# Nanobody design against a bacterial DUF2147 domain-containing protein

Target sequence: MKRLLAAAAILACTATPALAADPISGRWVTEEGDAVVTIGKCGASYCGKLSKYLETPPNGVNQKDVNNPNPRLRSRKLLGTPLLTNLTVDDDLWRGDIYDPRNGKTYRSVVRRKSASVLEVKGCIGPFCQTQNWRRAR

Starting nanobody, numbered sequentially along the chain: QLQLVESGGGLVQAGGSMRLSCAASGSFRLYSMGWHRQAPGKQRELVAAIGDDSTFYDDSVKGRFTISRDNTKNTVYLQMNSLKVEDTAVYYCARFHLLSLKLDYWGQGTQVTVSS

A model of the two together, with the target as the first chain:
Amino acid sequence: MKRLLAAAAILACTATPALAADPISGRWVTEEGDAVVTIGKCGASYCGKLSKYLETPPNGVNQKDVNNPNPRLRSRKLLGTPLLTNLTVDDDLWRGDIYDPRNGKTYRSVVRRKSASVLEVKGCIGPFCQTQNWRRAR
Amino acid sequence: QLQLVESGGGLVQAGGSMRLSCAASGSFRLYSMGWHRQAPGKQRELVAAIGDDSTFYDDSVKGRFTISRDNTKNTVYLQMNSLKVEDTAVYYCARFHLLSLKLDYWGQGTQVTVSS
């Protein structure tokens, strides 16, 4: 038997990359321009942490996560807290959760890279959704 | 900074109705707005939210409470019908930001007390 088809078997070379959503890692300025969220790998998934205030918040930069449903987390600073969690690729999107520290609720989230500089961040509860555009920080 | 003032609370018997108002210091036309409540010893919970073309209601109030807004008066309302003792709480109006990282100040709210 000819080994020529063994060379064709190296079409392993042609292993199609799994279709992946565009990467979402980076530093992102929120739509209101008041904060930076840094998205990166967190174990097996991706998360987004509040990494910087661009405007001083009303309760100061040392404000705590006082409405968290877990009493043991209520004393943590909001700075450094994961706000986007469990982000994993689903087809051409990223799906996960988004935490709202104002009421301690976590909503489902859909994240999509609209361009090199714009990240679309959607949060939903039931039929109620809000979509924001975050811009890549410099 | 948008300032919000809640009013309209008070004492009401179970089965009764009450309307809460939330007056804003400026336009909130571009914002989603929400009503939250906090019962004694409980965490603050979202009760209802209103955006441009959609609303949300917690399952515990669905069919009994109606959120509405009047952008010309910069006012959000919560109509509460068929009130239950379990609805007793301080009610807070706030700008609702699913994705916002700002913490708005919570005002004093308005007390709703439902007697049996």

Every structure and every effect on binding described here is computed, not measured.

## Step 1: Leu98→Ile

The binder's Leu98, in CDR3, rests against target Tyr107, Gly123 and Gln130, with a backbone hydrogen bond to Gln130. Isoleucine here is predicted to be beneficial, and the variant becomes the reference, the design that subsequent mutations build on and are compared with.

The new residue keeps those contacts and adds target Ile98, Val121, Lys122 and Gln132, while binder Leu101 reaches target Pro101. A β-branched side chain probably suits an extended backbone lying along the target's strands.

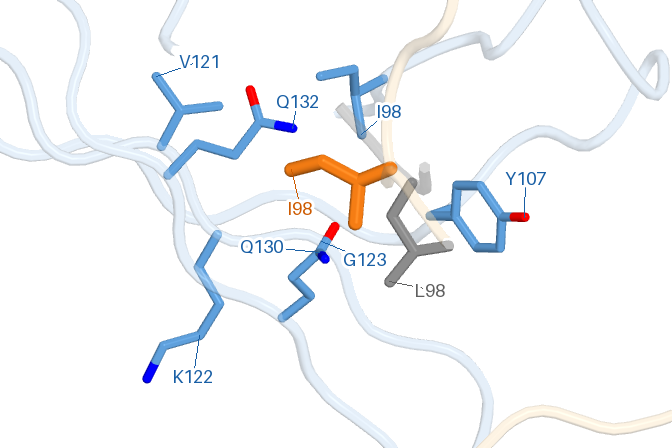
Leu98→Ile, with the old side chain gray, the new one orange, and target residues including Tyr107, Val121 and Gln130 blue. Only one of the repeated predictions is pictured each time, with dashes for its possible hydrogen bonds; the text goes by what most predictions agree on, which may be fewer bonds.

## Step 2: Phe96→Tyr, His97→Arg, Leu103→Pro

In CDR3, Phe96 lies against target Tyr107, Phe128 and Gln130, His97 touches target Glu32, and Leu103 has no stable partner. Mutating all three is predicted to be severely damaging. The variant cannot be placed reliably on the target, and no single mutation can be blamed.

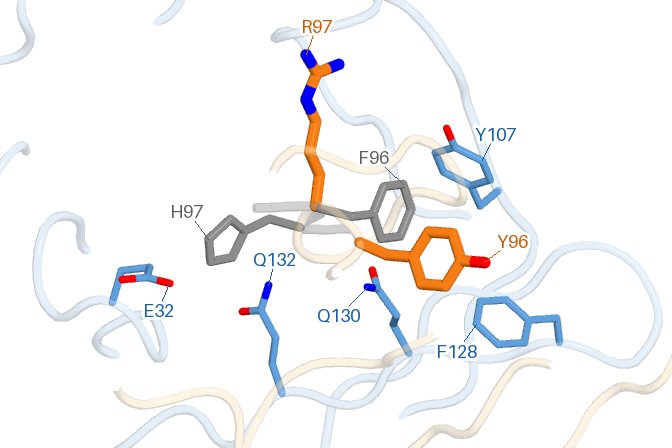
His97→Arg and Phe96→Tyr beside target Glu32, Tyr107 and Phe128.

## Step 3: Asp104→Ser

Asp104, late in CDR3, makes no lasting target contact in the reference. With serine, computed binding goes down, so aspartate stays.

Serine only grazes target Arg102, and binder Ile98 and Leu101 lose some of their recently gained packing. The negative charge may help to position the loop near that arginine.

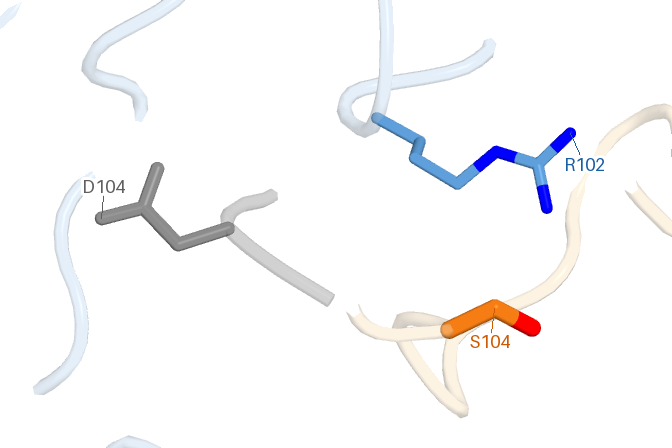
Asp104→Ser near target Arg102, with the old binder laid onto the new pose.

## Step 4: Ser32→Asp, Leu99→Phe, Leu103→Pro

Ser32 in CDR1 brushes target Phe128 and Gln130. In CDR3, Leu99 sits among target Leu83, Ile98 and Trp134, and Leu103 lacks a steady contact. This combination scores far below the reference and yields no trustworthy pose. It shares the proline with step 2, which makes that mutation a suspect.

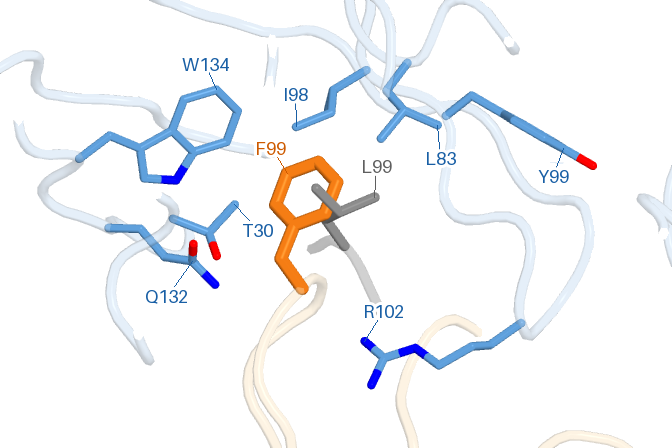
Leu99→Phe among target Leu83, Ile98 and Trp134.

## Step 5: Phe96→Tyr, His97→Arg, Leu99→Phe

These CDR3 positions face target Phe128, Glu32 and Trp134, respectively. Predicted affinity falls sharply, and the binding mode becomes uncertain. Proline is absent this time, so at least one of these mutations, or their combination, is also poorly tolerated.

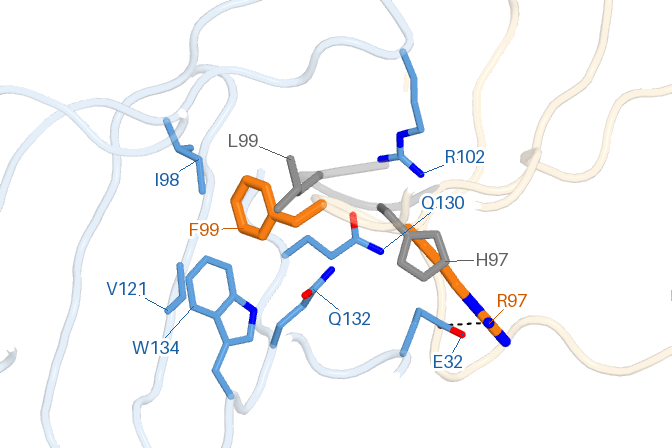
Leu99→Phe and His97→Arg with target Glu32, Arg102 and Trp134.

## Step 6: Ser32→Gly, Ala94→Ile, Phe96→Leu

Binder Ser32 lightly touches target Phe128 and Gln130, Ala94 at the base of CDR3 skims target Arg102, and binder Phe96 meets target Tyr107 and Phe128. The set is predicted to be strongly deleterious.

No dependable complex emerges. Losing the aromatic ring at position 96 is a plausible cause, but the added flexibility at 32 or bulk at 94 could also contribute.

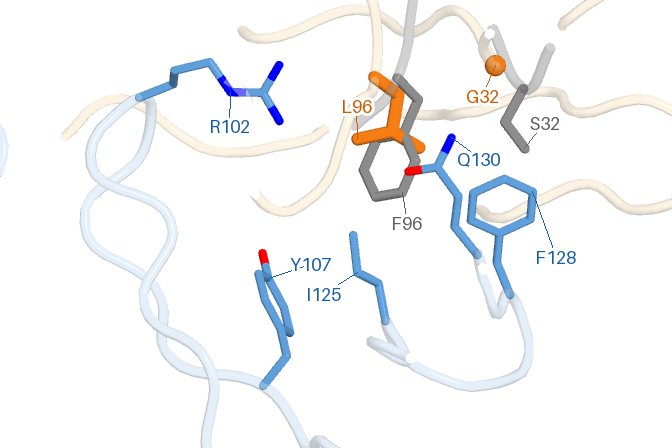
Phe96→Leu and Ser32→Gly near target Tyr107, Phe128 and Gln130.

## Step 7: Ser32→Glu, Ala49→Arg, Tyr105→Lys

Ser32 in CDR1 and Ala49 in CDR2 both border target Phe128, while Tyr105 in CDR3 has no consistent partner. Computed binding drops steeply with these mutations, leaving the pose unresolved. Long, charged side chains may fit poorly around the target's nonpolar ring, although the effects are not separated.

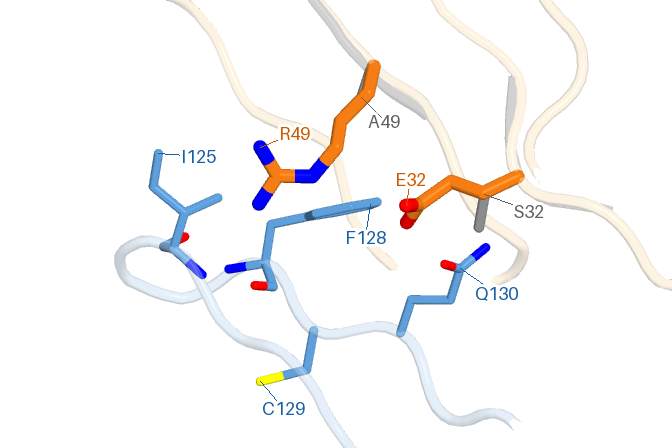
Ser32→Glu and Ala49→Arg laid onto the earlier pose, near target Ile125, Phe128 and Gln130.

## Step 8: Leu103→Pro

Binder Leu103, which has no steady hold on the target, now changes alone. The variant scores far below the reference and has no reliable pose.

Lost contacts do not explain this. Proline restricts the backbone and lacks an amide hydrogen, so it may distort CDR3. It could by itself account for steps 2 and 4.

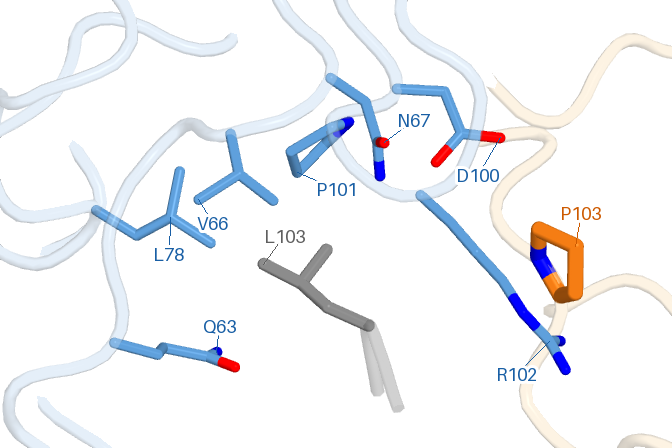
Leu103→Pro laid onto the earlier pose, near target Leu78, Pro101 and Arg102.

## Step 9: Ile98→His, Lys102→Tyr, Leu103→Val

Within CDR3, Ile98 nestles against the target's strands, Lys102 forms a salt bridge with target Glu32, and Leu103 has no fixed partner. Together the mutations are predicted to be highly damaging.

The complex is too uncertain to read. Putting a polar ring in place of isoleucine and removing lysine's charge could both be costly, as could the valine.

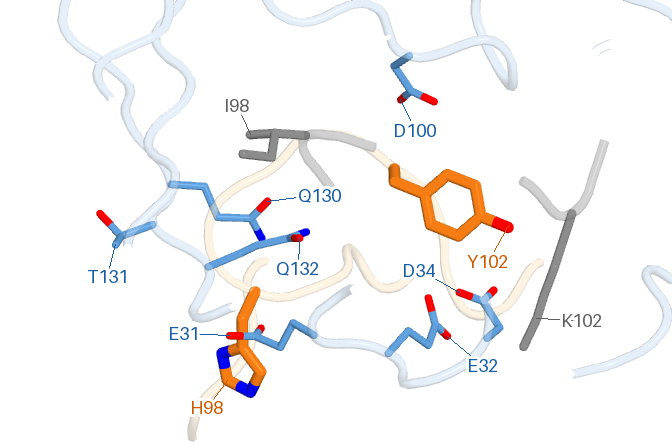
Ile98→His and Lys102→Tyr laid onto the earlier pose, with target Glu32, Asp34 and Gln130.

## Step 10: Ser100→Arg

Ser100 in CDR3 makes only glancing contact with target Asp100 and Arg102. Predicted affinity falls with arginine, and the reference is unchanged.

Arg100 makes a backbone hydrogen bond to target Arg102, but binder Ile98 loses target Lys122. The larger side chain finds no salt bridge, and its charge may be unwelcome near another arginine.

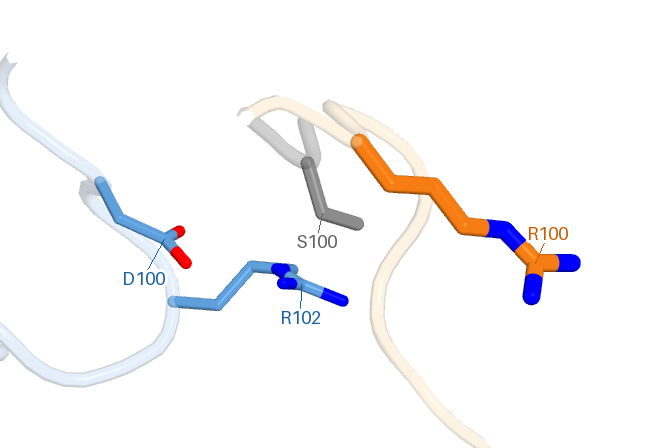
Ser100→Arg beside target Asp100 and Arg102.

## Step 11: Phe56→Tyr, His97→Arg, Leu99→Phe

Phe56 in CDR2 covers target Ile125 and Phe128. In CDR3, His97 touches target Glu32, and Leu99 meets target Leu83, Ile98 and Trp134. The combination is predicted to be advantageous, and all three mutations join the reference.

Tyr56 keeps the same partners. Arg97 takes over the salt bridge to target Glu32 from binder Arg95 and makes a backbone hydrogen bond to target Arg102, despite their like charges. Phe99 adds target Tyr99, Asp100 and Pro101, plus a backbone hydrogen bond to Gln132.

Fuller packing may explain the gain, though no mutation is isolated. Step 5 differs only in having tyrosine at 96 instead of 56, which suggests that Phe96→Tyr is the liability there.

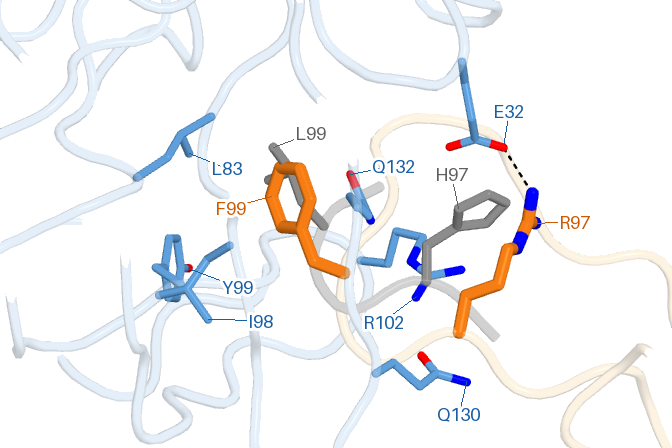
Leu99→Phe and His97→Arg with target Glu32, Leu83, Arg102 and Gln132.

## Step 12: Leu103→Val

In the new reference, binder Leu103 leans on target Pro58. Valine sends computed binding far down, and no credible pose remains.

Like proline, valine has less reach than leucine and constrains the backbone more. Since proline is damaging even where leucine has no steady contact, loop shape seems a likelier explanation than the Pro58 contact alone.

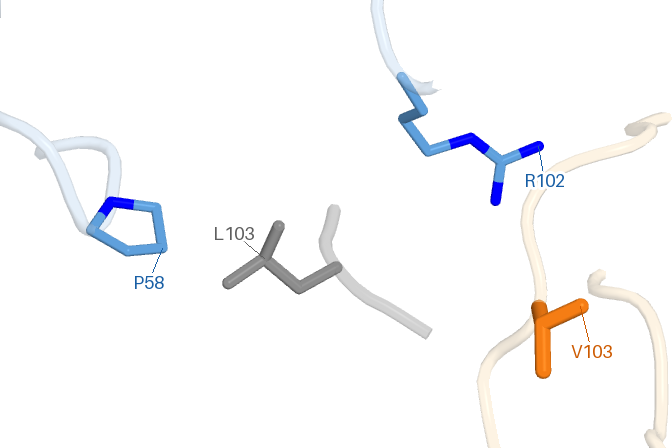
Leu103→Val laid onto the earlier pose, with target Pro58 and Arg102.

## Step 13: Lys102→Tyr

Binder Lys102 now lies against target Glu32 and Asp34 and forms a salt bridge with Glu55. Tyrosine is predicted to be strongly deleterious.

It still touches Asp34 and hydrogen-bonds to Glu55, but the charge pairing is gone. Binder Ser32 also loses its hydrogen bond to target Gln130, and binder Ile98 loses target Cys124 and Ile125. This acidic patch appears to need a positive partner.

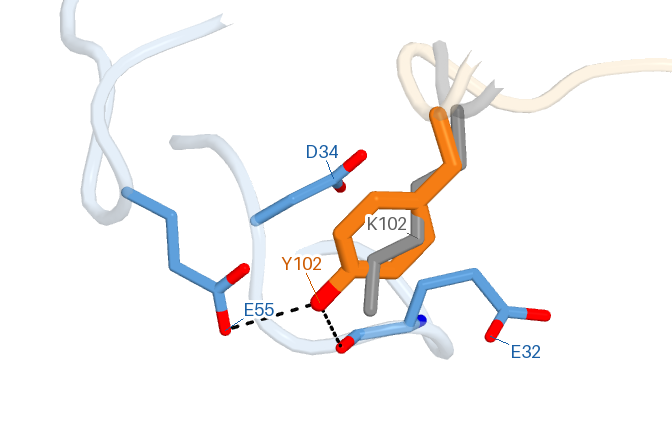
Lys102→Tyr facing target Glu32, Asp34 and Glu55.

## Step 14: Arg97→Tyr, Phe99→Tyr, Leu101→Phe

In CDR3, Arg97 pairs with target Glu32, Phe99 fills the space by target Leu83 and Trp134, and Leu101 contacts target Leu50 and Pro101. The variant scores below the reference.

Tyr97 touches Glu32 without a salt bridge. Binder Tyr99 hydrogen-bonds to the backbone of target Val121 but leaves Leu83, while Phe101 trades target Leu50 for Thr30, Leu83 and Trp134. The lost charge or the rearranged packing may outweigh the new bond.

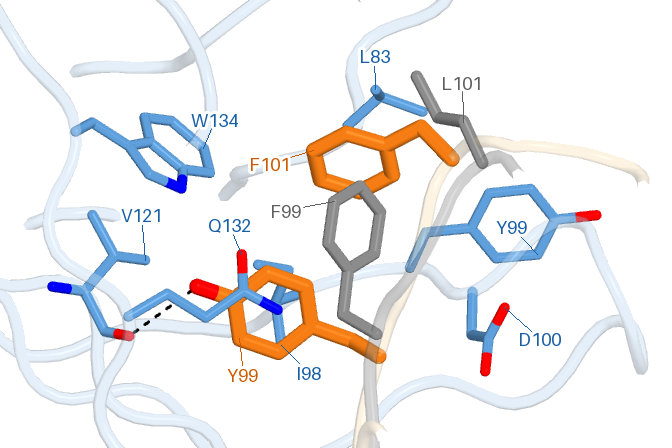
Phe99→Tyr and Leu101→Phe among target Leu83, Val121 and Trp134.

## Step 15: Phe96→Gln, Ile98→Leu, Leu101→Phe

Binder Phe96 rests on target Ile125 and Phe128, binder Ile98 on target Tyr107 and Gly123 through Ile125, and binder Leu101 on target Leu50 and Pro101. Predicted affinity falls a long way, with no convincing pose. Reversing step 1 and removing the ring at 96 are both plausible causes, but neither is tested alone here.

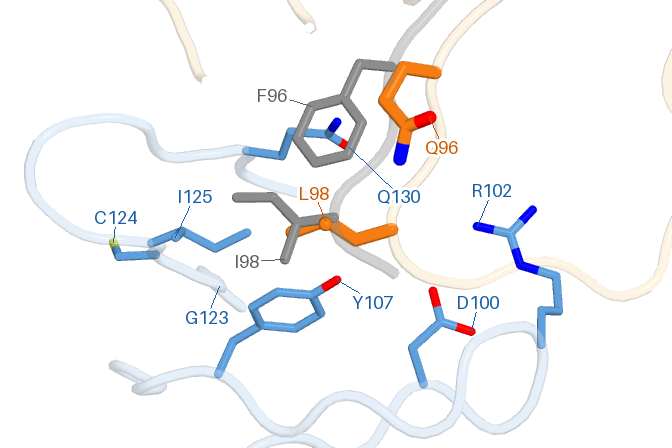
Ile98→Leu and Phe96→Gln near target Tyr107, Ile125 and Gln130.

## The final design

The best design comes from step 11 and carries Phe56→Tyr, His97→Arg, Leu98→Ile and Leu99→Phe. It scores far above the starting nanobody, and its interface is predicted with moderate confidence.

Final sequence: QLQLVESGGGLVQAGGSMRLSCAASGSFRLYSMGWHRQAPGKQRELVAAIGDDSTYYDDSVKGRFTISRDNTKNTVYLQMNSLKVEDTAVYYCARFRIFSLKLDYWGQGTQVTVSS

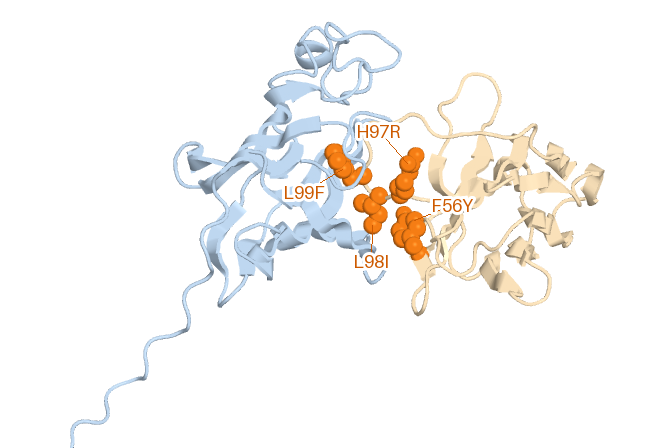
The final complex, with the target pale blue, the binder pale orange and the mutated side chains as orange spheres.

## What this target wants

The predictions favor an interface carried by CDR3, with backbone hydrogen bonds to target Gln130 and Gln132. Its hydrophobic core is phenylalanine at binder position 96, isoleucine at 98, phenylalanine at 99 and leucine at 101, supported by an aromatic ring at 56 over target Ile125 and Phe128. Of these preferences, only isoleucine rests on a single mutation.

Around that core, the models favor complementary charges: binder Arg97 toward target Glu32, Lys102 toward target Glu55, and Asp104 toward target Arg102. They also favor keeping serine at 100 and leucine at 103, modest as the leucine's contacts look.

The clearest things to avoid are proline or valine at 103 and tyrosine at 102, followed by arginine at 100 and serine at 104. Replacing Phe96 or placing charges beside target Phe128 also looks unfavorable, though that evidence comes only from combined mutations.